# Mutating a nanobody against a streptococcal DUF6287 protein

The target is a DUF6287 domain-containing protein from Streptococcus.

Target sequence: MNIEEILAGDFSSIAGTWENDYEERLVFDDKGLVSETYQVTLTTALAEGGFLSTQFEPIRALVGGALIRFIPSGIDASNPDTQDRSKHFKDRIWLSQSNGDLAFAREFYYKID

Starting nanobody, numbered sequentially along the chain: EVQLVESGGGLVQPGGSLRLSCAASGFTLSSYVMSWVRQAPGKGLEWIGRILRRGDTRYNPSLKSLVTISRDNSKNTLYLQMNSLRAEDTATYYCARHEDNAVFGLFDPLNGIDYWGQGTTVTVSS

Predicted structure:
Amino acid sequence: MNIEEILAGDFSSIAGTWENDYEERLVFDDKGLVSETYQVTLTTALAEGGFLSTQFEPIRALVGGALIRFIPSGIDASNPDTQDRSKHFKDRIWLSQSNGDLAFAREFYYKID
Amino acid sequence: EVQLVESGGGLVQPGGSLRLSCAASGFTLSSYVMSWVRQAPGKGLEWIGRILRRGDTRYNPSLKSLVTISRDNSKNTLYLQMNSLRAEDTATYYCARHEDNAVFGLFDPLNGIDYWGQGTTVTVSS
């Protein structure tokens, strides 16, 4: 996972299928999220603490959306208010409707291919 | 070629039980997350629950004590067991397939459905 390349619009380092414990799936190619319903936009992208945060939003909706985090292997995304309980030795993706709680390890997406 | 066909609906007395079936064709049922959904007359869609590819189940909290979702992979068939039925359980019941890249827990439990069955009608009346 290369967050500098992703920030520049190159998603090749994360191309493939990612799954969480709820069996929700995200599919990426070199150009971004493969979806007719949702998009990952980089307009509000922020690279801090060794990971990238940006927006996951419906393509056609005026409202709605979530924060998506691209978290490389070896990076701890914890902050004073929120503990990252994911598998830190893996690249992982996190979706949330708030900037909030990383305590739910079951919500992290890991590459399955 | 993907088809979902519900069956087992009908008239049932209050307090009764009923098992609905959903026969899937054109795909392997265990390769997709599947949901049961209902619509009462004049009402919106209500998500009942889902079964994950690995077989774990998740339920609408308001219905959890009344329903059980299961599947038989050898028959490529999904089931909904309903118990202690009430007049308010009168509805058309649908099985539904979530697309392979669905994200449903964040926005709407019905999110990412790509195929619906035709529905089977359950009427709870004395």

All structures are computer models, and all effects on binding are predicted from them rather than measured.

## 1. D100P

Under D100P, predicted binding is about the same. In the nanobody's CDR3, D100 forms a salt bridge with target R25, which proline only grazes. Binder N101 also loses a hydrogen bond to the backbone of target V34. Both contacts appear dispensable, and the starting sequence remains the working design.

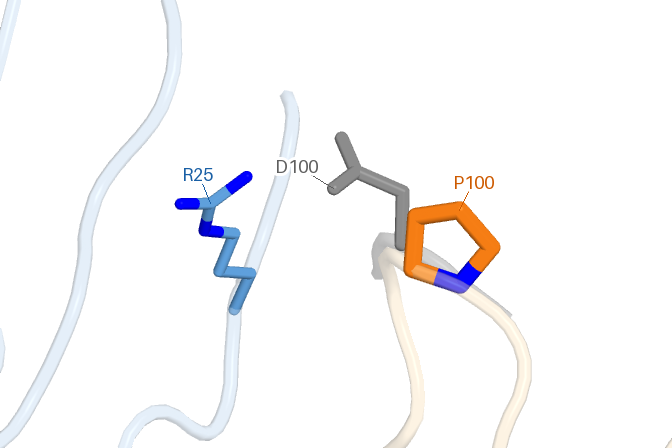
D100P beside target R25, with the old side chain gray, the new one orange and the target's residues blue. Dashes in these pictures mark polar contacts in a single prediction; the discussion ignores those that don't recur across predictions.

## 2. L52T

The predicted change in binding for L52T is an increase. In CDR2, leucine rests against target Y22 and E23. The smaller threonine keeps the E23 contact and adds a hydrogen bond to it. Elsewhere, binder E99 gains a hydrogen bond to target S35, while binder D100 loses its salt bridge, so the benefit may reflect a wider adjustment of fit. L52T enters the working design.

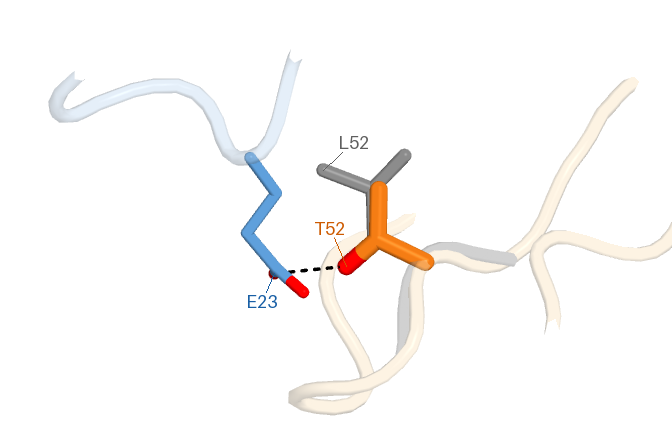
L52T beside target E23, with the old binder laid onto the new pose.

## 3. R54W

Relative to the working design, R54W greatly reduces predicted binding. This CDR2 arginine forms a salt bridge with target E23 and a hydrogen bond to the backbone of target D21. With tryptophan, the nanobody cannot be placed reliably, perhaps because the bulky ring fits poorly against this acidic stretch. R54 stays.

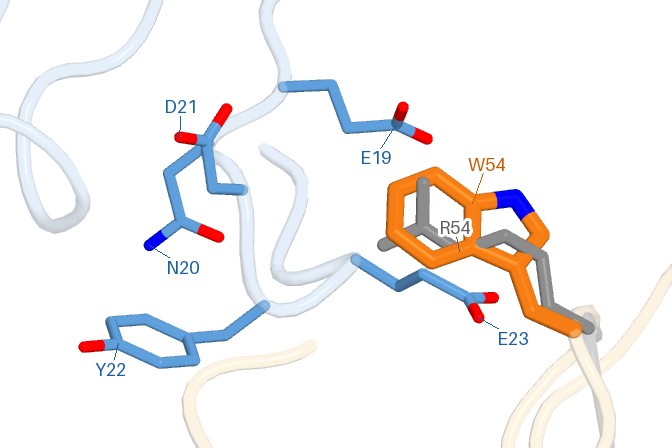
R54W with target E19, D21, Y22 and E23.

## 4. F104L

If F104L is introduced, binding is expected to weaken. The CDR3 phenylalanine lies against target E23 and E24. Leucine preserves the backbone hydrogen bond to E24 but loses that packing, suggesting that a broad ring covers this surface better than a branched chain. The working design keeps F104.

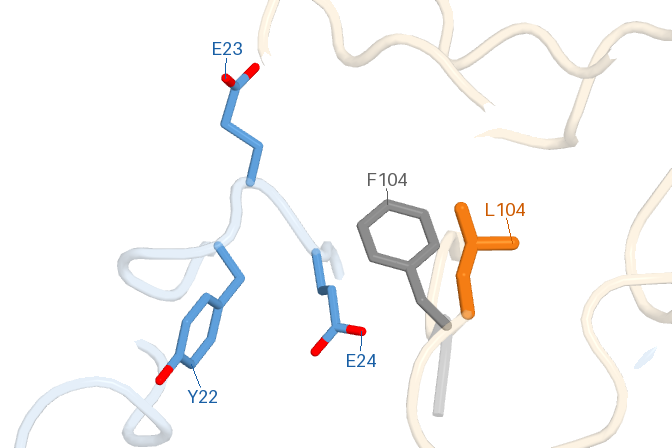
F104L with target Y22, E23 and E24.

## 5. T52N, R53H and F104I

Under T52N, R53H and F104I together, predicted binding is far worse. All three original residues touch target E23, and binder R53 also forms a salt bridge with target E19. Histidine, shorter and mostly neutral, is unlikely to replace that bridge. The variant yields no dependable bound structure and is dropped, with no single mutation identifiable as the cause.

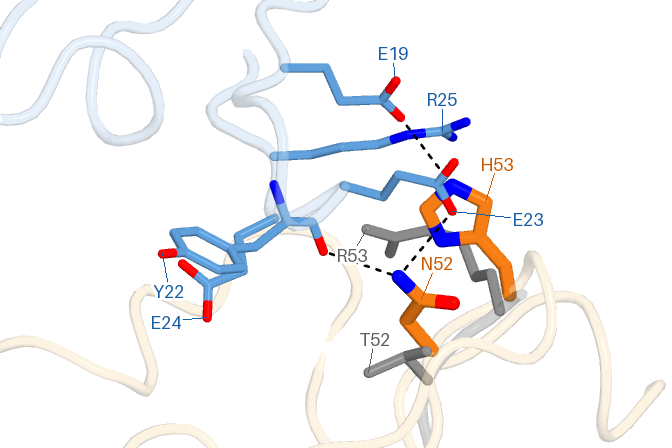
R53H and T52N with target E19, Y22, E23 and R25.

## 6. R53E, G105R and N111D

For R53E, G105R and N111D, the computed change in binding is a large decrease. In the working design, R53 pairs with target E19, G105 brushes target E24, and N111 leans on target Y38. The variant's placement is too uncertain to give new contacts. Reversing a charge beside target E19 and E23 is one plausible cause, though the other mutations may contribute. None is kept.

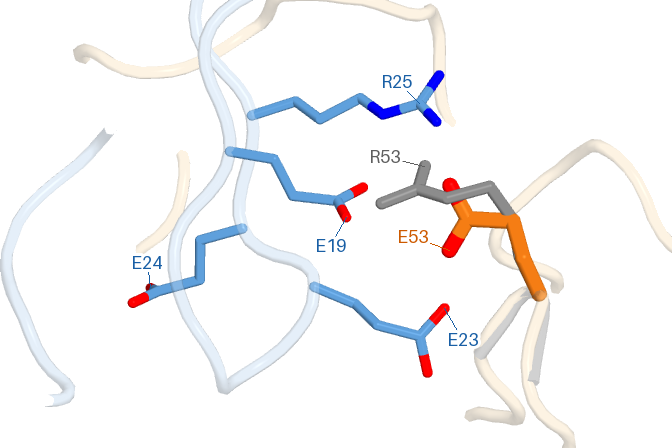
R53E with target E19, E23 and R25, the variant laid onto the earlier design's pose.

## 7. G105H

The G105H variant improves predicted binding over the working design. Glycine hardly reaches target E24, whereas histidine hydrogen-bonds to it through both backbone and side chain, and packs against E107 in a target helix. Binder A102 also gains a backbone hydrogen bond to target Y109. A polar ring seems to suit the space between these glutamates, even though binder R53 loses its bridge to target E19. G105H is carried forward.

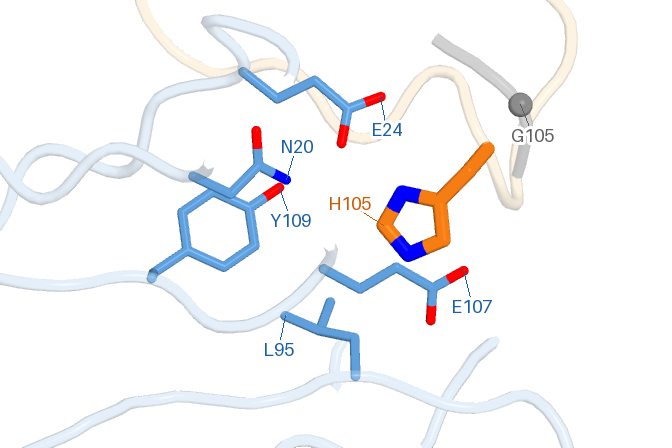
G105H with target E24, E107 and Y109.

## 8. F107L

If F107L is introduced, the prediction is severely impaired binding. The CDR3 phenylalanine covers a patch formed by target Y38, F56, P58, G65 and A66. Leucine reaches target Q97 but loses P58 and G65. The nanobody also shifts, and its T52 and R53 each lose a hydrogen bond to target E23. The ring probably helps seat the whole binder, and it is retained.

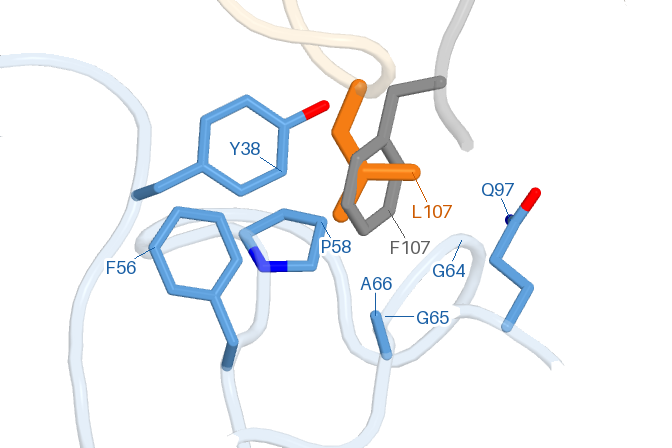
F107L with target Y38, F56, P58, G65 and A66.

## 9. G112H

Under G112H, modelled binding is far worse. This CDR3 glycine just skims target T37, while histidine packs against and hydrogen-bonds to target Y38. Binder R53 regains its bridge to target E19, but binder A102 loses contacts with target E24 and Y109. These exchanges do not readily explain so large a drop. G112 stays.

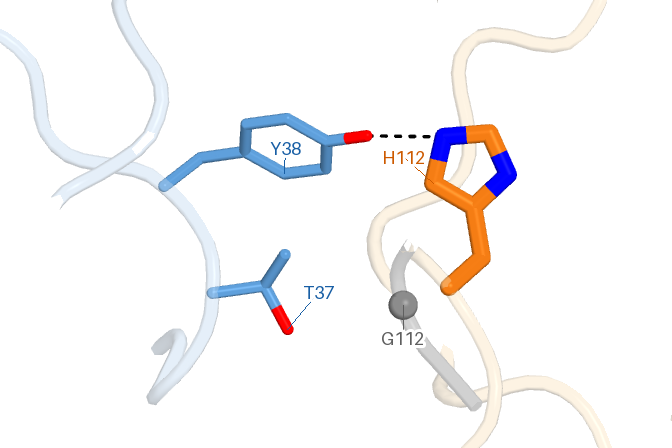
G112H with target T37 and Y38.

## 10. F104H

The predicted change in binding for F104H is a decrease. Like leucine, histidine keeps the backbone hydrogen bond to target E24 but loses the packing against it. Aromatic character alone therefore seems insufficient, and phenylalanine's larger nonpolar face may be what counts. The working design is unchanged.

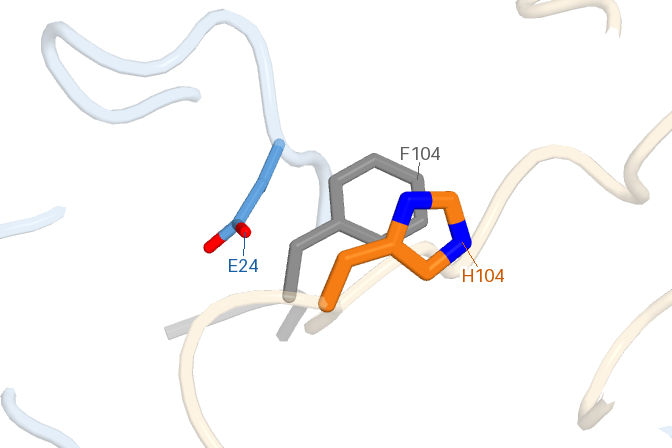
F104H beside target E24.

## 11. H105A

Compared with the working design, H105A sharply reduces predicted binding. Alanine retains the backbone hydrogen bond to target E24, but loses the side-chain bond and the packing against target E107. Binder A102 also lets go of target E24 and Y109. This supports the idea that the histidine side chain itself provides the benefit, and H105 is kept.

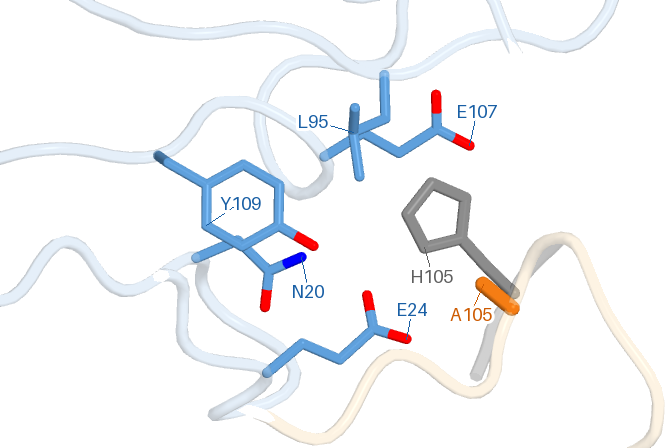
H105A with target E24, E107 and Y109.

## 12. T52V, R54S and V103Y

If T52V, R54S and V103Y are introduced, binding is expected to improve. In CDR3, V103 touches target F56 and L95. Tyrosine keeps both, extends to target R25, L26 and Y38, and hydrogen-bonds to the R25 backbone.

In CDR2, V52 packs against target E23 without threonine's hydrogen bond. Binder S54 hydrogen-bonds to the same glutamate, and the salt bridges to target E19 and E23 pass from binder R54 to R53. Fuller packing by tyrosine is a plausible source of the gain, but no variant isolates it. All three mutations join the working design.

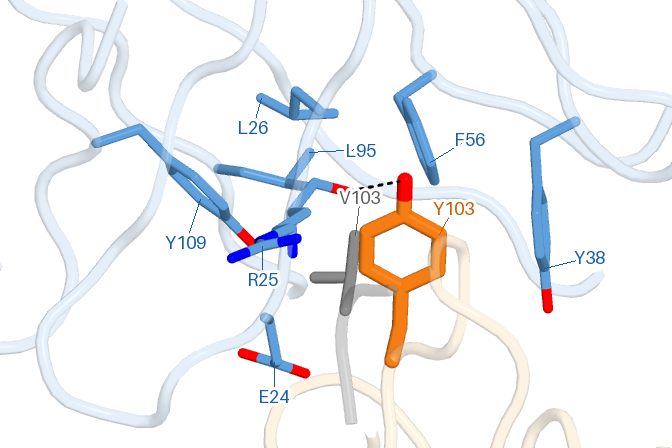
V103Y with target R25, L26, Y38, F56 and L95.

## 13. R53Y

Under R53Y, predicted binding is far worse. Binder R53 now bridges target E19 and E23 and packs against target R25, despite their shared positive charge. Tyrosine cannot form salt bridges, and no trustworthy bound arrangement emerges. Arginine's charge and reach probably both matter, so it stays.

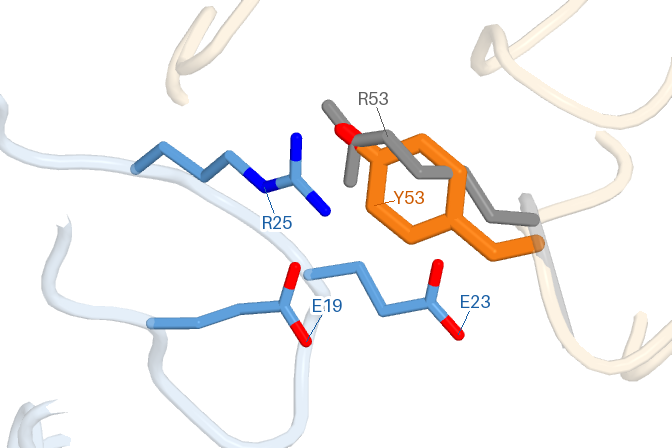
R53Y with target E19, E23 and R25, the variant laid onto the earlier design's pose.

## 14. V52L, D100P and Y103P

For V52L, D100P and Y103P, the computed change in binding is a steep decrease. The variant has no reliable placement from which to read contacts. It restores the bulkier leucine beside target E23 and removes tyrosine's extensive packing. D100P was neutral alone in the starting design, but two added prolines may distort CDR3. The variant is set aside.

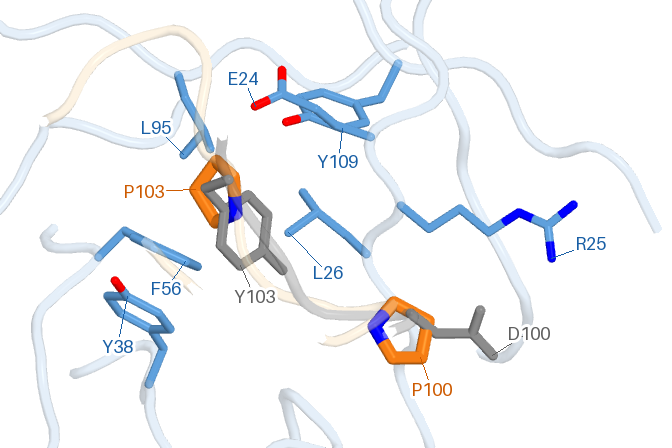
Y103P and D100P with target R25, L26, Y38, F56 and L95.

## 15. V52G, Y103P and H105G

Against the working design, V52G, Y103P and H105G greatly reduce predicted binding. Binder G52 scarcely meets target E23. P103 still touches target Y38, F56 and L95, but loses R25 and L26. Binder G105 gives up histidine's packing against target Y22 and its hydrogen bond to target E107. Each smaller residue sheds contacts, so the cost may be shared. None is carried forward.

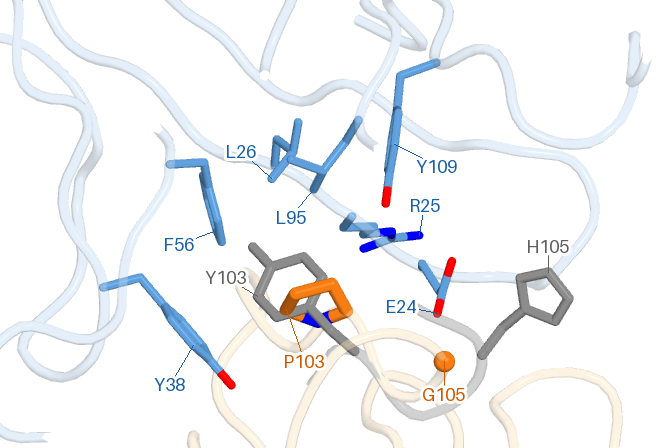
Y103P and H105G with target E24, R25, L26, Y38 and F56.

## 16. V52T

If V52T is introduced, essentially no change in binding is predicted. Both residues pack against target E23, and threonine adds a hydrogen bond without evident benefit. This suggests that the earlier gain from L52T owes more to a compact, branched shape than to the hydroxyl. The working design keeps V52.

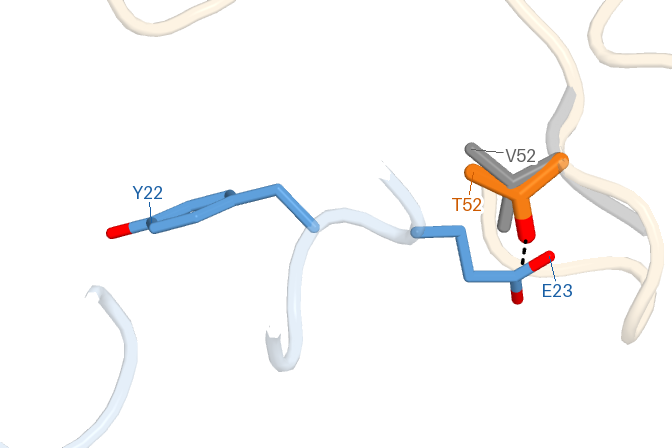
V52T with target Y22 and E23.

## 17. Y103I, H105P and L106V

Under Y103I, H105P and L106V, modelled binding is far worse. Isoleucine keeps some hydrophobic packing but loses the bond to the backbone of target R25. Proline, which lacks a backbone NH, loses the bond to target E24. Valine gives up leucine's contacts with target A66, L95, S96 and Q97. The nanobody moves, and its R53 separates from target E19. The individual effects cannot be untangled, and the variant is dropped.

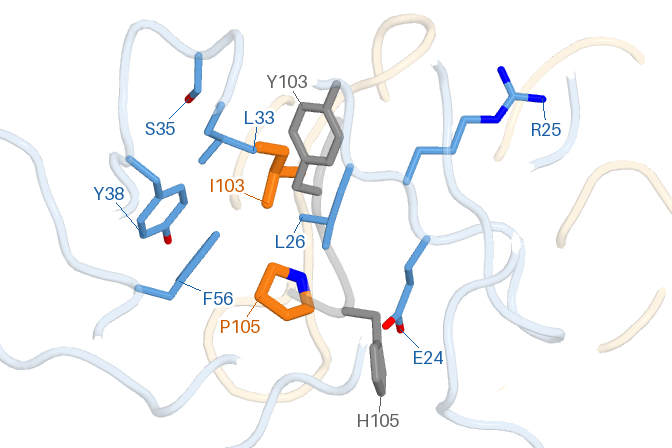
Y103I and H105P with target E24, R25, L26, Y38 and F56, the old binder laid onto the new pose.

## The best design overall

Variant 12 ranks highest, differing from the start by L52V, R54S, V103Y and G105H. Its interface is modelled with confidence, and its predicted binding is far better than that of the starting nanobody.

Its sequence: EVQLVESGGGLVQPGGSLRLSCAASGFTLSSYVMSWVRQAPGKGLEWIGRIVRSGDTRYNPSLKSLVTISRDNSKNTLYLQMNSLRAEDTATYYCARHEDNAYFHLFDPLNGIDYWGQGTTVTVSS

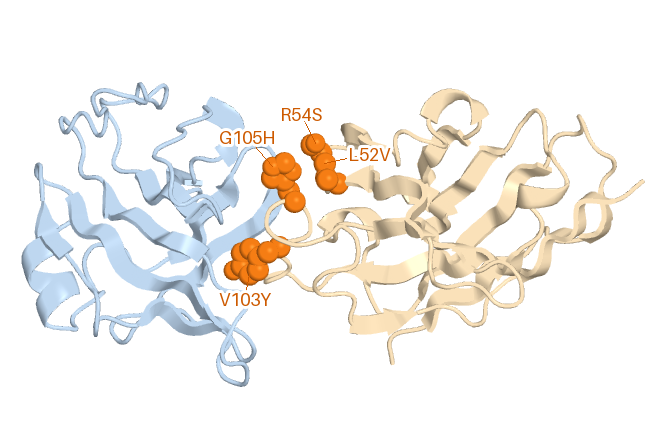
The whole final complex, with the target pale blue, the binder pale orange and side chains that differ from the start as orange spheres.

## What this target wants from a binder

In CDR2, the predictions favor arginine at 53, facing target E19 and E23, and a compact valine or threonine at 52. Position 54 accommodates arginine or, in the combination tested, serine.

In CDR3, they favor a run of substantial side chains. Y103 reaches the hydrophobic patch around target L26, Y38, F56 and L95. Binder F104 covers target E24, and binder H105 offers a polar ring near target E24 and E107. Binder L106 and F107 supply nonpolar packing around target A66. Support for Y103 and L106 comes only from contacts and combined mutations.

The predictions disfavor large aromatics at binder positions 53 and 54, smaller replacements for F104, H105 or F107, and histidine in place of G112. Combinations that put proline at 103 or 105 also fare poorly. An added hydrogen bond, as V52T and G112H show, does not by itself ensure better predicted binding.